Scientist: The target is an Amphi-Trp domain-containing protein from [Candida] subhashii, or one domain of it: MSQKESFELTIKADSSMGDVKELMENVLDLGGTIIEQTPEHNSLEIRLPRGKINDLDVSHVEHLQYVDDSKGETTTW

The starting antibody Fv, numbered sequentially along each chain (H: heavy, L: light), is: VH: EVQLVESGGGLVQPGGSLRLSCAASGFTFSDSFMHWVRQAPGKGLEWVAVVRPARGTTNYADSVKGRFTISADTSKNTAYLQMNSLRAEDTAVYYCSRSDLDENWYLDYWGQGTLVTVSS VL: DIQMTQSPSSLSASVGDRVTITCRASQDIRKQLAWYQQKPGKAPKLLIYSADTLQSGVPSRFSGSRSGTDFTLTISSLQPEDFATYYCQQGFNIPLGLTFGQGTKVEIK

Structure prediction before any mutation:
Amino acid sequence: MSQKESFELTIKADSSMGDVKELMENVLDLGGTIIEQTPEHNSLEIRLPRGKINDLDVSHVEHLQYVDDSKGETTTW
Amino acid sequence: EVQLVESGGGLVQPGGSLRLSCAASGFTFSDSFMHWVRQAPGKGLEWVAVVRPARGTTNYADSVKGRFTISADTSKNTAYLQMNSLRAEDTAVYYCSRSDLDENWYLDYWGQGTLVTVSS
Amino acid sequence: DIQMTQSPSSLSASVGDRVTITCRASQDIRKQLAWYQQKPGKAPKLLIYSADTLQSGVPSRFSGSRSGTDFTLTISSLQPEDFATYYCQQGFNIPLGLTFGQGTKVEIK
């Protein structure tokens, strides 16, 4: 069974609500899940099937951090 | 086998308080989201609240925001719903349910429900 | 807020009939829609998630479909055990929050 990987995305400050919605739709279309949104930090926690991060449109993402699946710890790649 | 067992329902007067518990087993509690869903007699389902046990983050339906508090204790594999300032319209069967971390938005397992009656 | 409008509120059908229940979302929710069955005195049971994916153990006579913001649950050949109330539910809210439709009661003639 394919495993999912967790990521924390920091959204670019100049992104519109529509840009963020398109990013979330892209995550869903890749078979992912939107875990949490933290608007005050302009961040989004997602999970994607292994390898699908490479297919994500990151044009509106300022930073991307891999989160350790087993404990929710953040691992920067 | 996944099991969710609610407890703590009962009769309470308006303005009163009650705490519901949902004991969970058969899955990794910290890899889940725990939800409460209620159903007033003869009415449809109403989502009430969610907690992510691993992080303690929560969200609430507008109808209960400020009055209800959802929480989870990962050492006991138990979710709670603290209900304060209860009103007659809070009378319902309260279901505990869960969603998986990987698919957090639909409810794949449900408890049997516990009845809360708010009446003078 | 995302509102779910479910129709009809009730219907009566005979064993063997094709039954169709619809839900309309007030905005685009992609495929973030689930269907539940609830029998009297029992907790709801998940039937379908992601608009058209059958939950494990659900009979193949149940199916779901999506056209834009309109979602359909179909029972291809109604059985006596399908007497129940059916709810749709959206899960597109961020932060996570769920909304159920009003329910459709299916009565068997």
């Amino acid at each position: 069974m394919s495993q999912k990987e967790s990521f924390e995305l920091t959204i670019k400050a100049d992104s519109s609500m529509g840009d963020v919605k398109e990013l979330m739709e892209n995550v869903l279309d890749l078979g992912g899940t939107i875990i949490e949104q933290t608007p005050e930090h302009n961040s989004l926690e997602i999970r994607l099937p292994r390898g699908k991060i490479n297919d994500l449109d990151v044009s509106h993402v300022e930073h991307l951090q891999y989160v350790d699946d087993s404990k929710g710890e953040t691992t920067t790649w | 086998e996944v099991q969710l067992v609610e407890s703590g329902g009962g009769l309470v007067q308006p303005g009163g308080s009650l705490r519901l518990s949902c004991a969970a087993s058969g899955f990794t509690f910290s890899d889940s989201f725990m939800h409460w869903v209620r159903q007033a007699p003869g009415k449809g389902l109403e989502w009430v609240a969610v907690v992510r046990p691993a992080r303690g983050t929560t969200n609430y339906a507008d109808s209960v925001k400020g009055r209800f508090t959802i929480s989870a204790d990962t050492s006991k594999n138990t979710a709670y719903l603290q209900m304060n300032s209860l009103r007659a319209e809070d009378t319902a069967v309260y279901y505990c349910s869960r969603s998986d971390l990987d698919e957090n938005w639909y409810l794949d397992y449900w408890g049997q429900g516990t009845l809360v009656t708010v009446s003078s | 807020d995302i509102q779910m409008t479910q129709s009809p509120s009730s219907l009566s059908a005979s064993v063997g009939d094709r039954v169709t229940i619809t839900c309309r979302a007030s905005q685009d929710i992609r495929k973030q829609l689930a269907w539940y069955q609830q029998k009297p005195g029992k907790a709801p049971k998940l039937l379908i998630y992601s608009a058209d994916t059958l939950q494990s153990g659900v009979p193949s006579r149940f199916s779901g479909s999506r056209s834009g913001t309109d979602f359909t649950l179909t029972i291809s050949s109604l059985q006596p055990e399908d007497f129940a109330t059916y709810y749709c539910q959206q899960g597109f809210n961020i932060p996570l929050g769920l909304t159920f439709g009003q329910g459709t009661k299916v009565e068997i003639k």

Colleague: All structures and outcomes here are computed predictions, not measurements.

Scientist: H:W105 makes no lasting contact with the target. Does H:W105Q weaken binding?

Colleague: No, it strengthens predicted binding and is kept. Glutamine only grazes target T33, and H:N104 stops resting on that residue, so the contacts don't explain the gain.

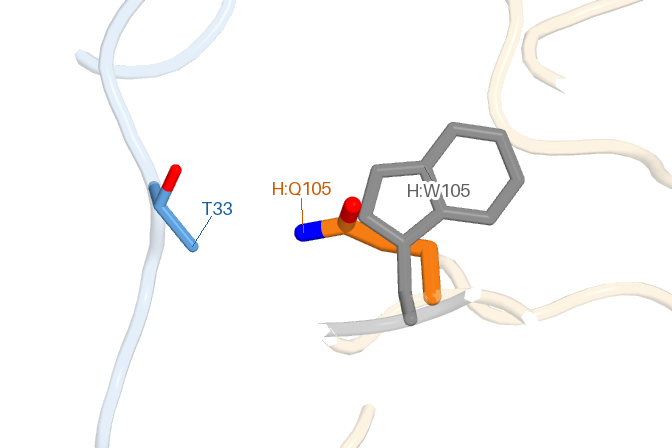
H:W105Q near target T33, with the old side chain gray, the new one orange and target residues blue. Each close-up shows one of several predicted models, with close polar atoms joined by dashes; only those that persist from model to model count as bonds in the text.

Scientist: H:N104 hydrogen-bonds to the backbone of target I34. Should we expect H:N104F to improve the binder?

Colleague: No, expect a steep decline, with no reliable pose. Phenylalanine may be too bulky here.

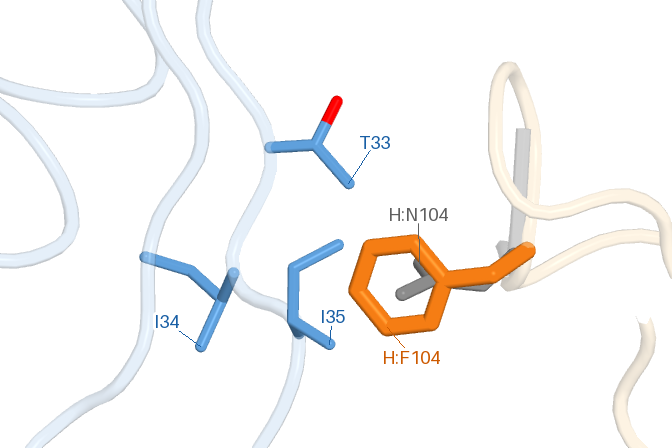
H:N104F laid onto the earlier pose, beside target T33, I34 and I35.

Scientist: L:N93 just brushes target M24. Would you expect L:N93A to help engagement?

Colleague: Yes, it should help greatly, and it carries forward. Alanine sits against target I34. H:R52, H:L101 and H:N104 gain packing on target I35, R47 and T33 respectively, though H:D102 loses its backbone hydrogen bond to T33. A small nonpolar side chain probably allows a closer fit.

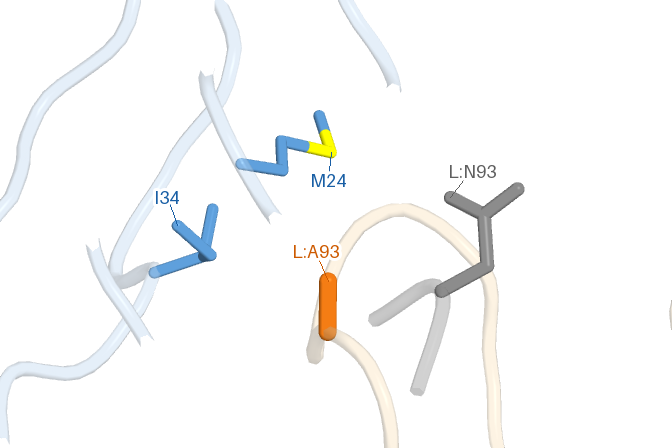
L:N93A with target M24 and I34.

Scientist: H:L101 lies against target I35 and R47. Which binds more tightly, the H:L101I variant or the best design so far?

Colleague: Neither; they are predicted to be equivalent, so leucine stays. Isoleucine keeps those contacts and adds a backbone hydrogen bond to target T33, while H:R52 leaves target I35. These changes may cancel.

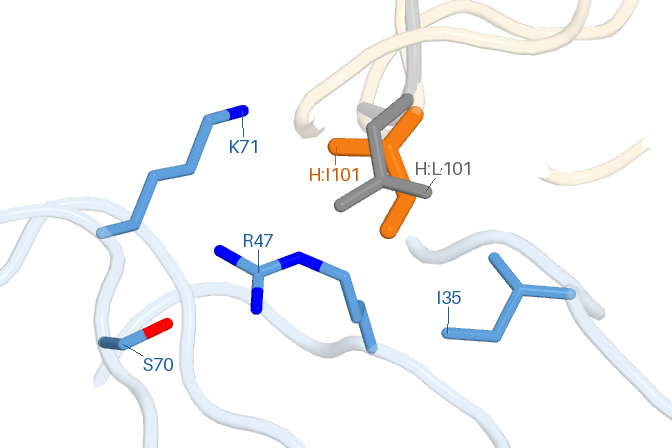
H:L101I with target I35, R47, S70 and K71.

Scientist: H:D102 packs against target K4 and R47, with a backbone hydrogen bond to K4 and a salt bridge to R47. Does H:D102G improve binding, or is it a liability?

Colleague: It's a major predicted liability. Glycine makes only a backbone hydrogen bond to target T33, and other contacts go, including H:L101 on target R47. Losing the salt bridge probably loosens the loop.

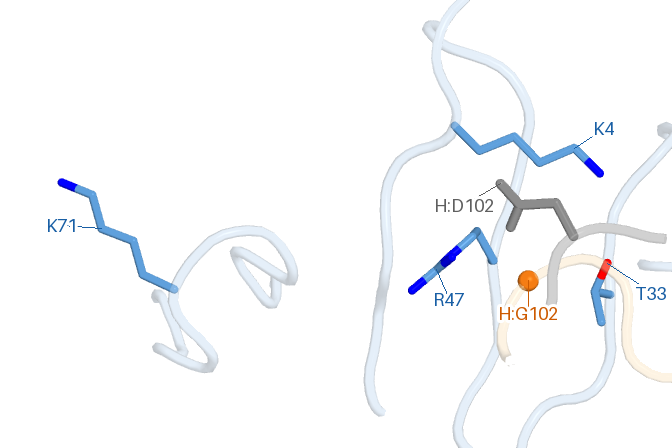
H:D102G with target K4, T33, R47 and K71.

Scientist: L:F92 rests on the target's helical residues K21, M24, E25 and L28. Does L:F92D weaken or strengthen binding?

Colleague: It sharply weakens modelled binding. Aspartate finds no stable contact, the pose shifts, and the heavy chain loses packing on target T33 and I35. A short acid probably cannot replace the ring's broad nonpolar surface.

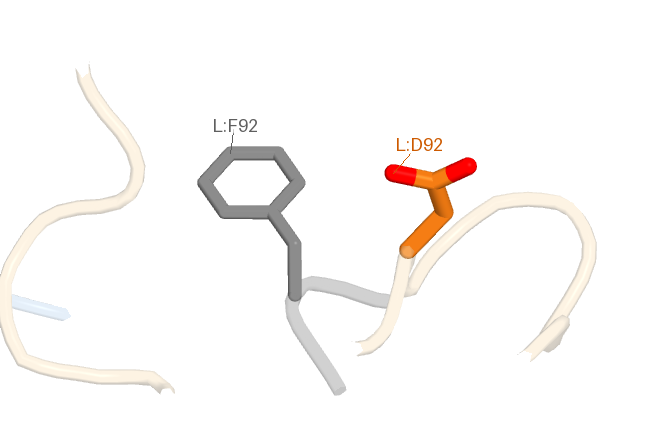
L:F92D, with the old binder laid onto the variant's pose.

Scientist: H:Q105 lightly touches target L28 and T33. Does reverting it with H:Q105W weaken binding?

Colleague: Yes, predicted binding falls a long way. Tryptophan again finds no steady partner, and L:D28 and L:F92 lose contacts with target K21. Its bulk may disturb the neighbouring loops.

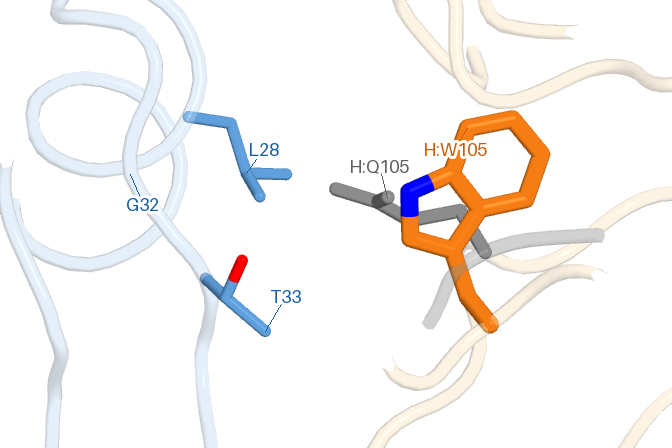
H:Q105W with target L28, G32 and T33.

Scientist: L:D28 makes a backbone hydrogen bond to target K21 but sits near the like charge of E25. Should we expect improvement from L:D28S?

Colleague: No, expect no meaningful change, so aspartate remains. Serine keeps the backbone bond and hydrogen-bonds to target E25. Apparently the repulsion costs little.

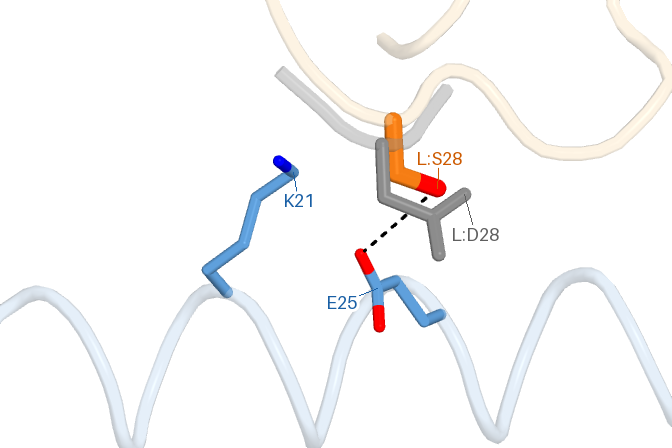
L:D28S with target K21 and E25.

Scientist: H:N104 now rests on target T33 as well as bonding to the I34 backbone. Would you expect H:N104H to help engagement?

Colleague: No, it should hinder it badly. Histidine keeps those contacts, but packing is lost between H:D102 and target R47, and between L:P95 and target Q37. As with phenylalanine, an aromatic ring may crowd the site.

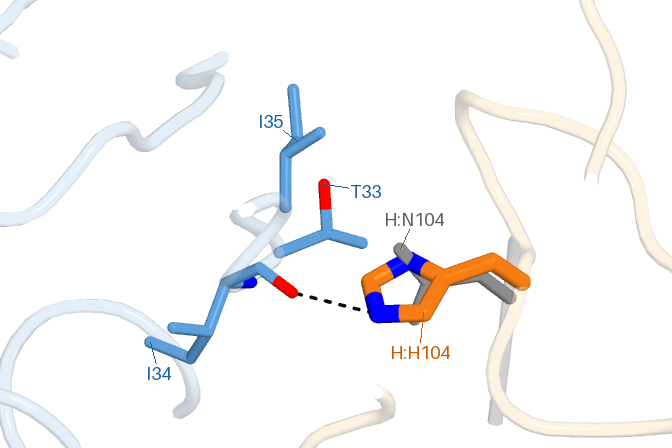
H:N104H with target T33, I34 and I35.

Scientist: H:N104P replaces that same asparagine on target T33 and I34. Which binds more tightly, this variant or the best design so far?

Colleague: The variant is predicted to, and it is adopted. Proline gives up the hydrogen bond and nestles against target T33 and I35. H:D102 gains contacts with target S2 and Q3, and L:I94 bonds backbone to backbone with target I34, although some contacts go, including H:T57's hydrogen bond to target E36. A compact, rigid residue may shape the loop favorably.

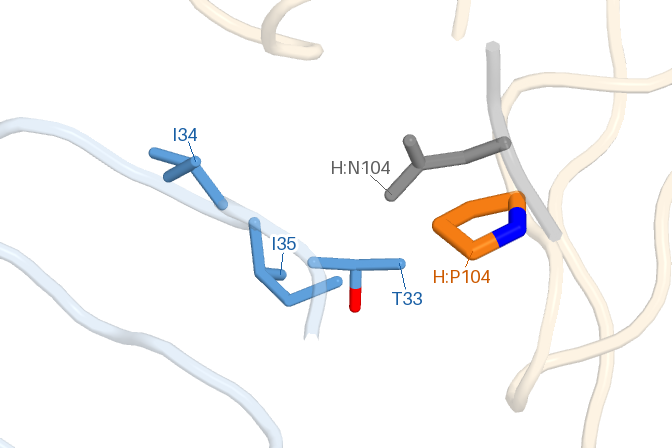
H:N104P with target T33, I34 and I35.

Scientist: H:R52 leans on target I35 and forms a salt bridge with E45, close to the target's positive R47. Is H:R52T an improvement or a liability?

Colleague: A severe predicted liability, leaving no dependable pose. Threonine lacks arginine's reach and charge, so the lost contacts likely outweigh any relief from repulsion.

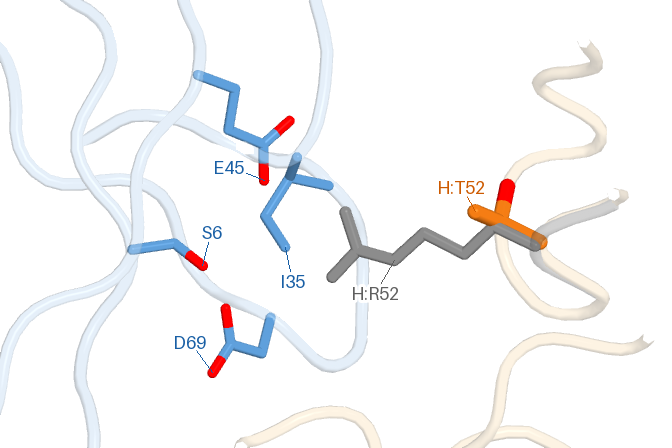
H:R52T laid onto the earlier pose, with target S6, I35, E45 and D69.

Scientist: L:Q32 sits against target L28. Does L:Q32S weaken or strengthen binding?

Colleague: Neither; computed binding is steady, and glutamine stays. Serine only skims target L28, while H:R52 and H:P104 come off target I35. That packing seems to add little.

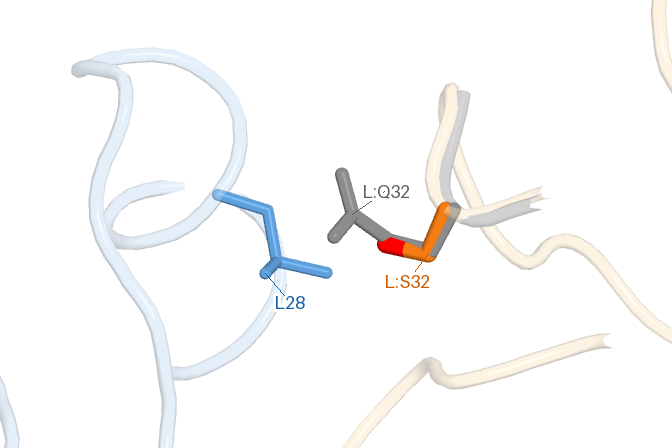
L:Q32S with target L28.

Scientist: H:D102 now hydrogen-bonds with target S2, Q3 and K4 and still pairs with R47. Does H:D102Q weaken binding?

Colleague: Yes, the predicted loss is large, and the pose becomes uncertain. Glutamine can hydrogen-bond, but is longer and neutral, suggesting that polarity alone is insufficient.

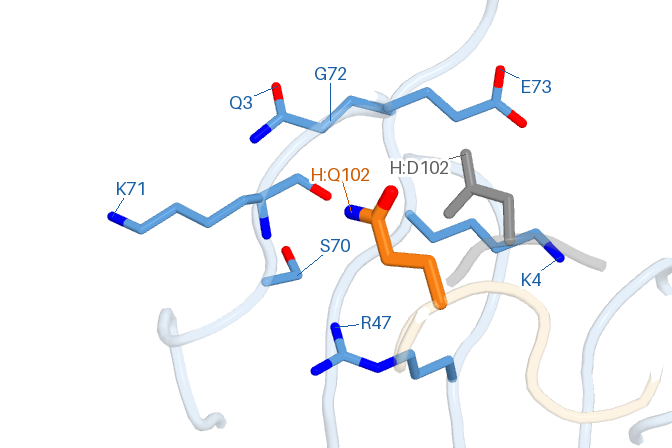
H:D102Q with nearby target residues, including Q3, K4 and R47.

Scientist: Returning to L:Q32 on target L28, should we expect L:Q32T to improve the binder?

Colleague: No, expect much the same, and the mutation isn't kept. Threonine also packs against target L28, so this position seems to tolerate smaller polar residues.

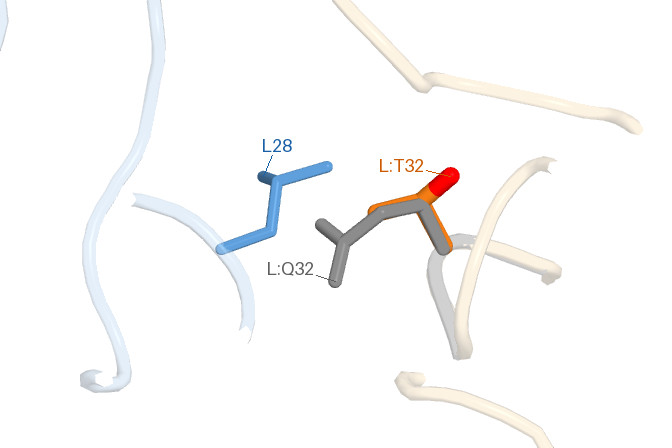
L:Q32T with target L28.

Scientist: L:R30 lies along target E25 and L28 and forms a salt bridge with D29. Would you expect L:R30E to help engagement?

Colleague: No, it should hinder it greatly, and no trustworthy pose emerges. Glutamate probably turns attraction to this acidic patch into repulsion.

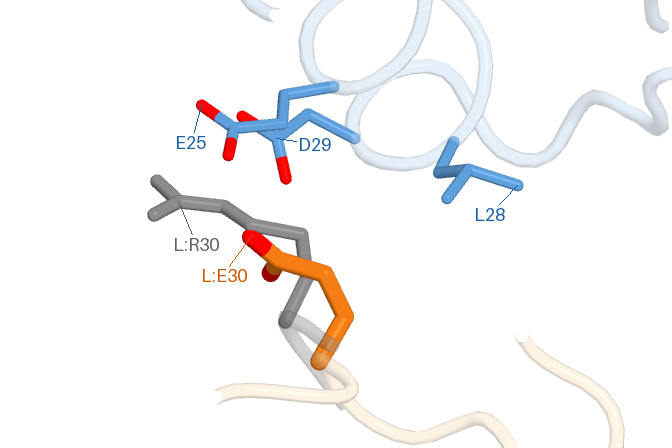
L:R30E with target E25, L28 and D29.

Scientist: H:D102L replaces the aspartate contacting target S2, Q3, K4 and R47. Does this variant or the best design so far bind more tightly?

Colleague: The best design so far, by a wide predicted margin. The variant cannot be placed reliably. Leucine branches like aspartate, but its nonpolar tip likely suits this polar, positive site poorly.

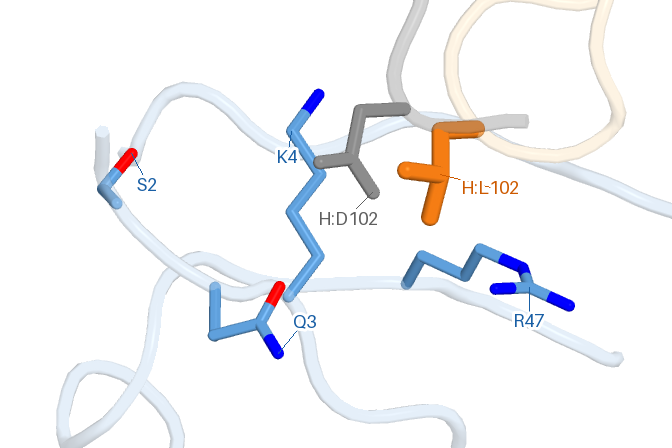
H:D102L with target S2, Q3, K4 and R47.

Scientist: H:T57 rests against target E36. Does H:T57V improve binding, or is it a liability?

Colleague: Neither; it's predicted to be neutral, so threonine remains. Valine keeps the contact, though H:R52 slips off target I35. With threonine's hydrogen bond already gone, a similar shape probably suffices.

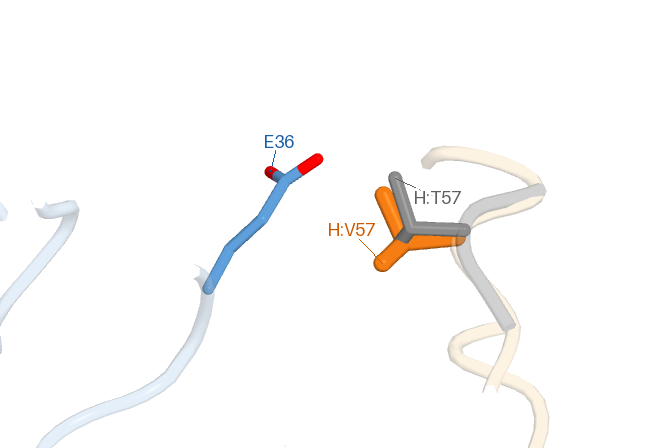
H:T57V with target E36.

Scientist: H:D102A trims the aspartate that meets target S2, Q3, K4 and R47. Does it weaken or strengthen binding?

Colleague: It greatly weakens predicted binding, with no convincing pose. Like glycine, glutamine and leucine, alanine lacks the carboxylate, which points to the salt bridge with target R47 as important.

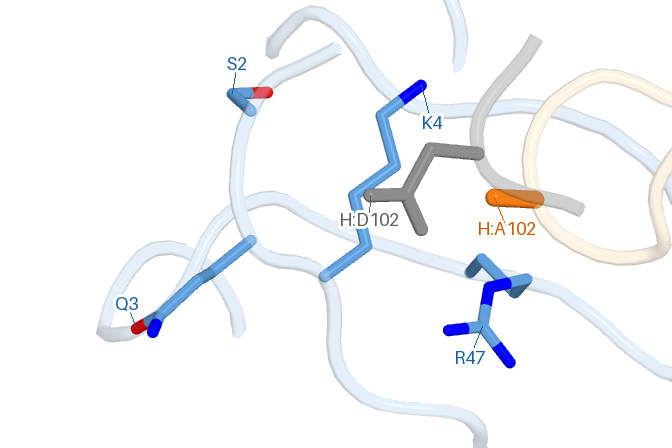
H:D102A with target S2, Q3, K4 and R47.

Scientist: Which design is best overall?

Colleague: The one carrying H:W105Q, L:N93A and H:N104P, which has a confidently modelled interface and is predicted to bind far better than the start: VH: EVQLVESGGGLVQPGGSLRLSCAASGFTFSDSFMHWVRQAPGKGLEWVAVVRPARGTTNYADSVKGRFTISADTSKNTAYLQMNSLRAEDTAVYYCSRSDLDEPQYLDYWGQGTLVTVSS VL: DIQMTQSPSSLSASVGDRVTITCRASQDIRKQLAWYQQKPGKAPKLLIYSADTLQSGVPSRFSGSRSGTDFTLTISSLQPEDFATYYCQQGFAIPLGLTFGQGTKVEIK

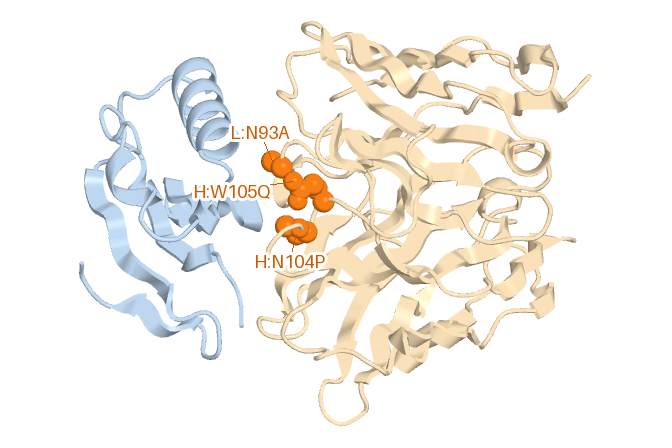
The final complex, with the target pale blue, the binder pale orange and the mutated side chains as orange spheres.

Scientist: What does this target want from a binder?

Colleague: The predictions favor complementary charges: aspartate at H:102 by target K4 and R47, arginine at H:52 for target E45, and arginine at L:30 for target D29. They also favor close nonpolar packing, with phenylalanine at L:92 on the target helix, small alanine at L:93 against target I34, and compact proline at H:104 on target T33 and I35. Glutamine is preferred at H:105, while H:57, H:101, L:28 and L:32 tolerate the modest changes tried.

They disfavor aromatic rings at H:104, tryptophan at H:105, aspartate at L:92, and removing or reversing those complementary charges.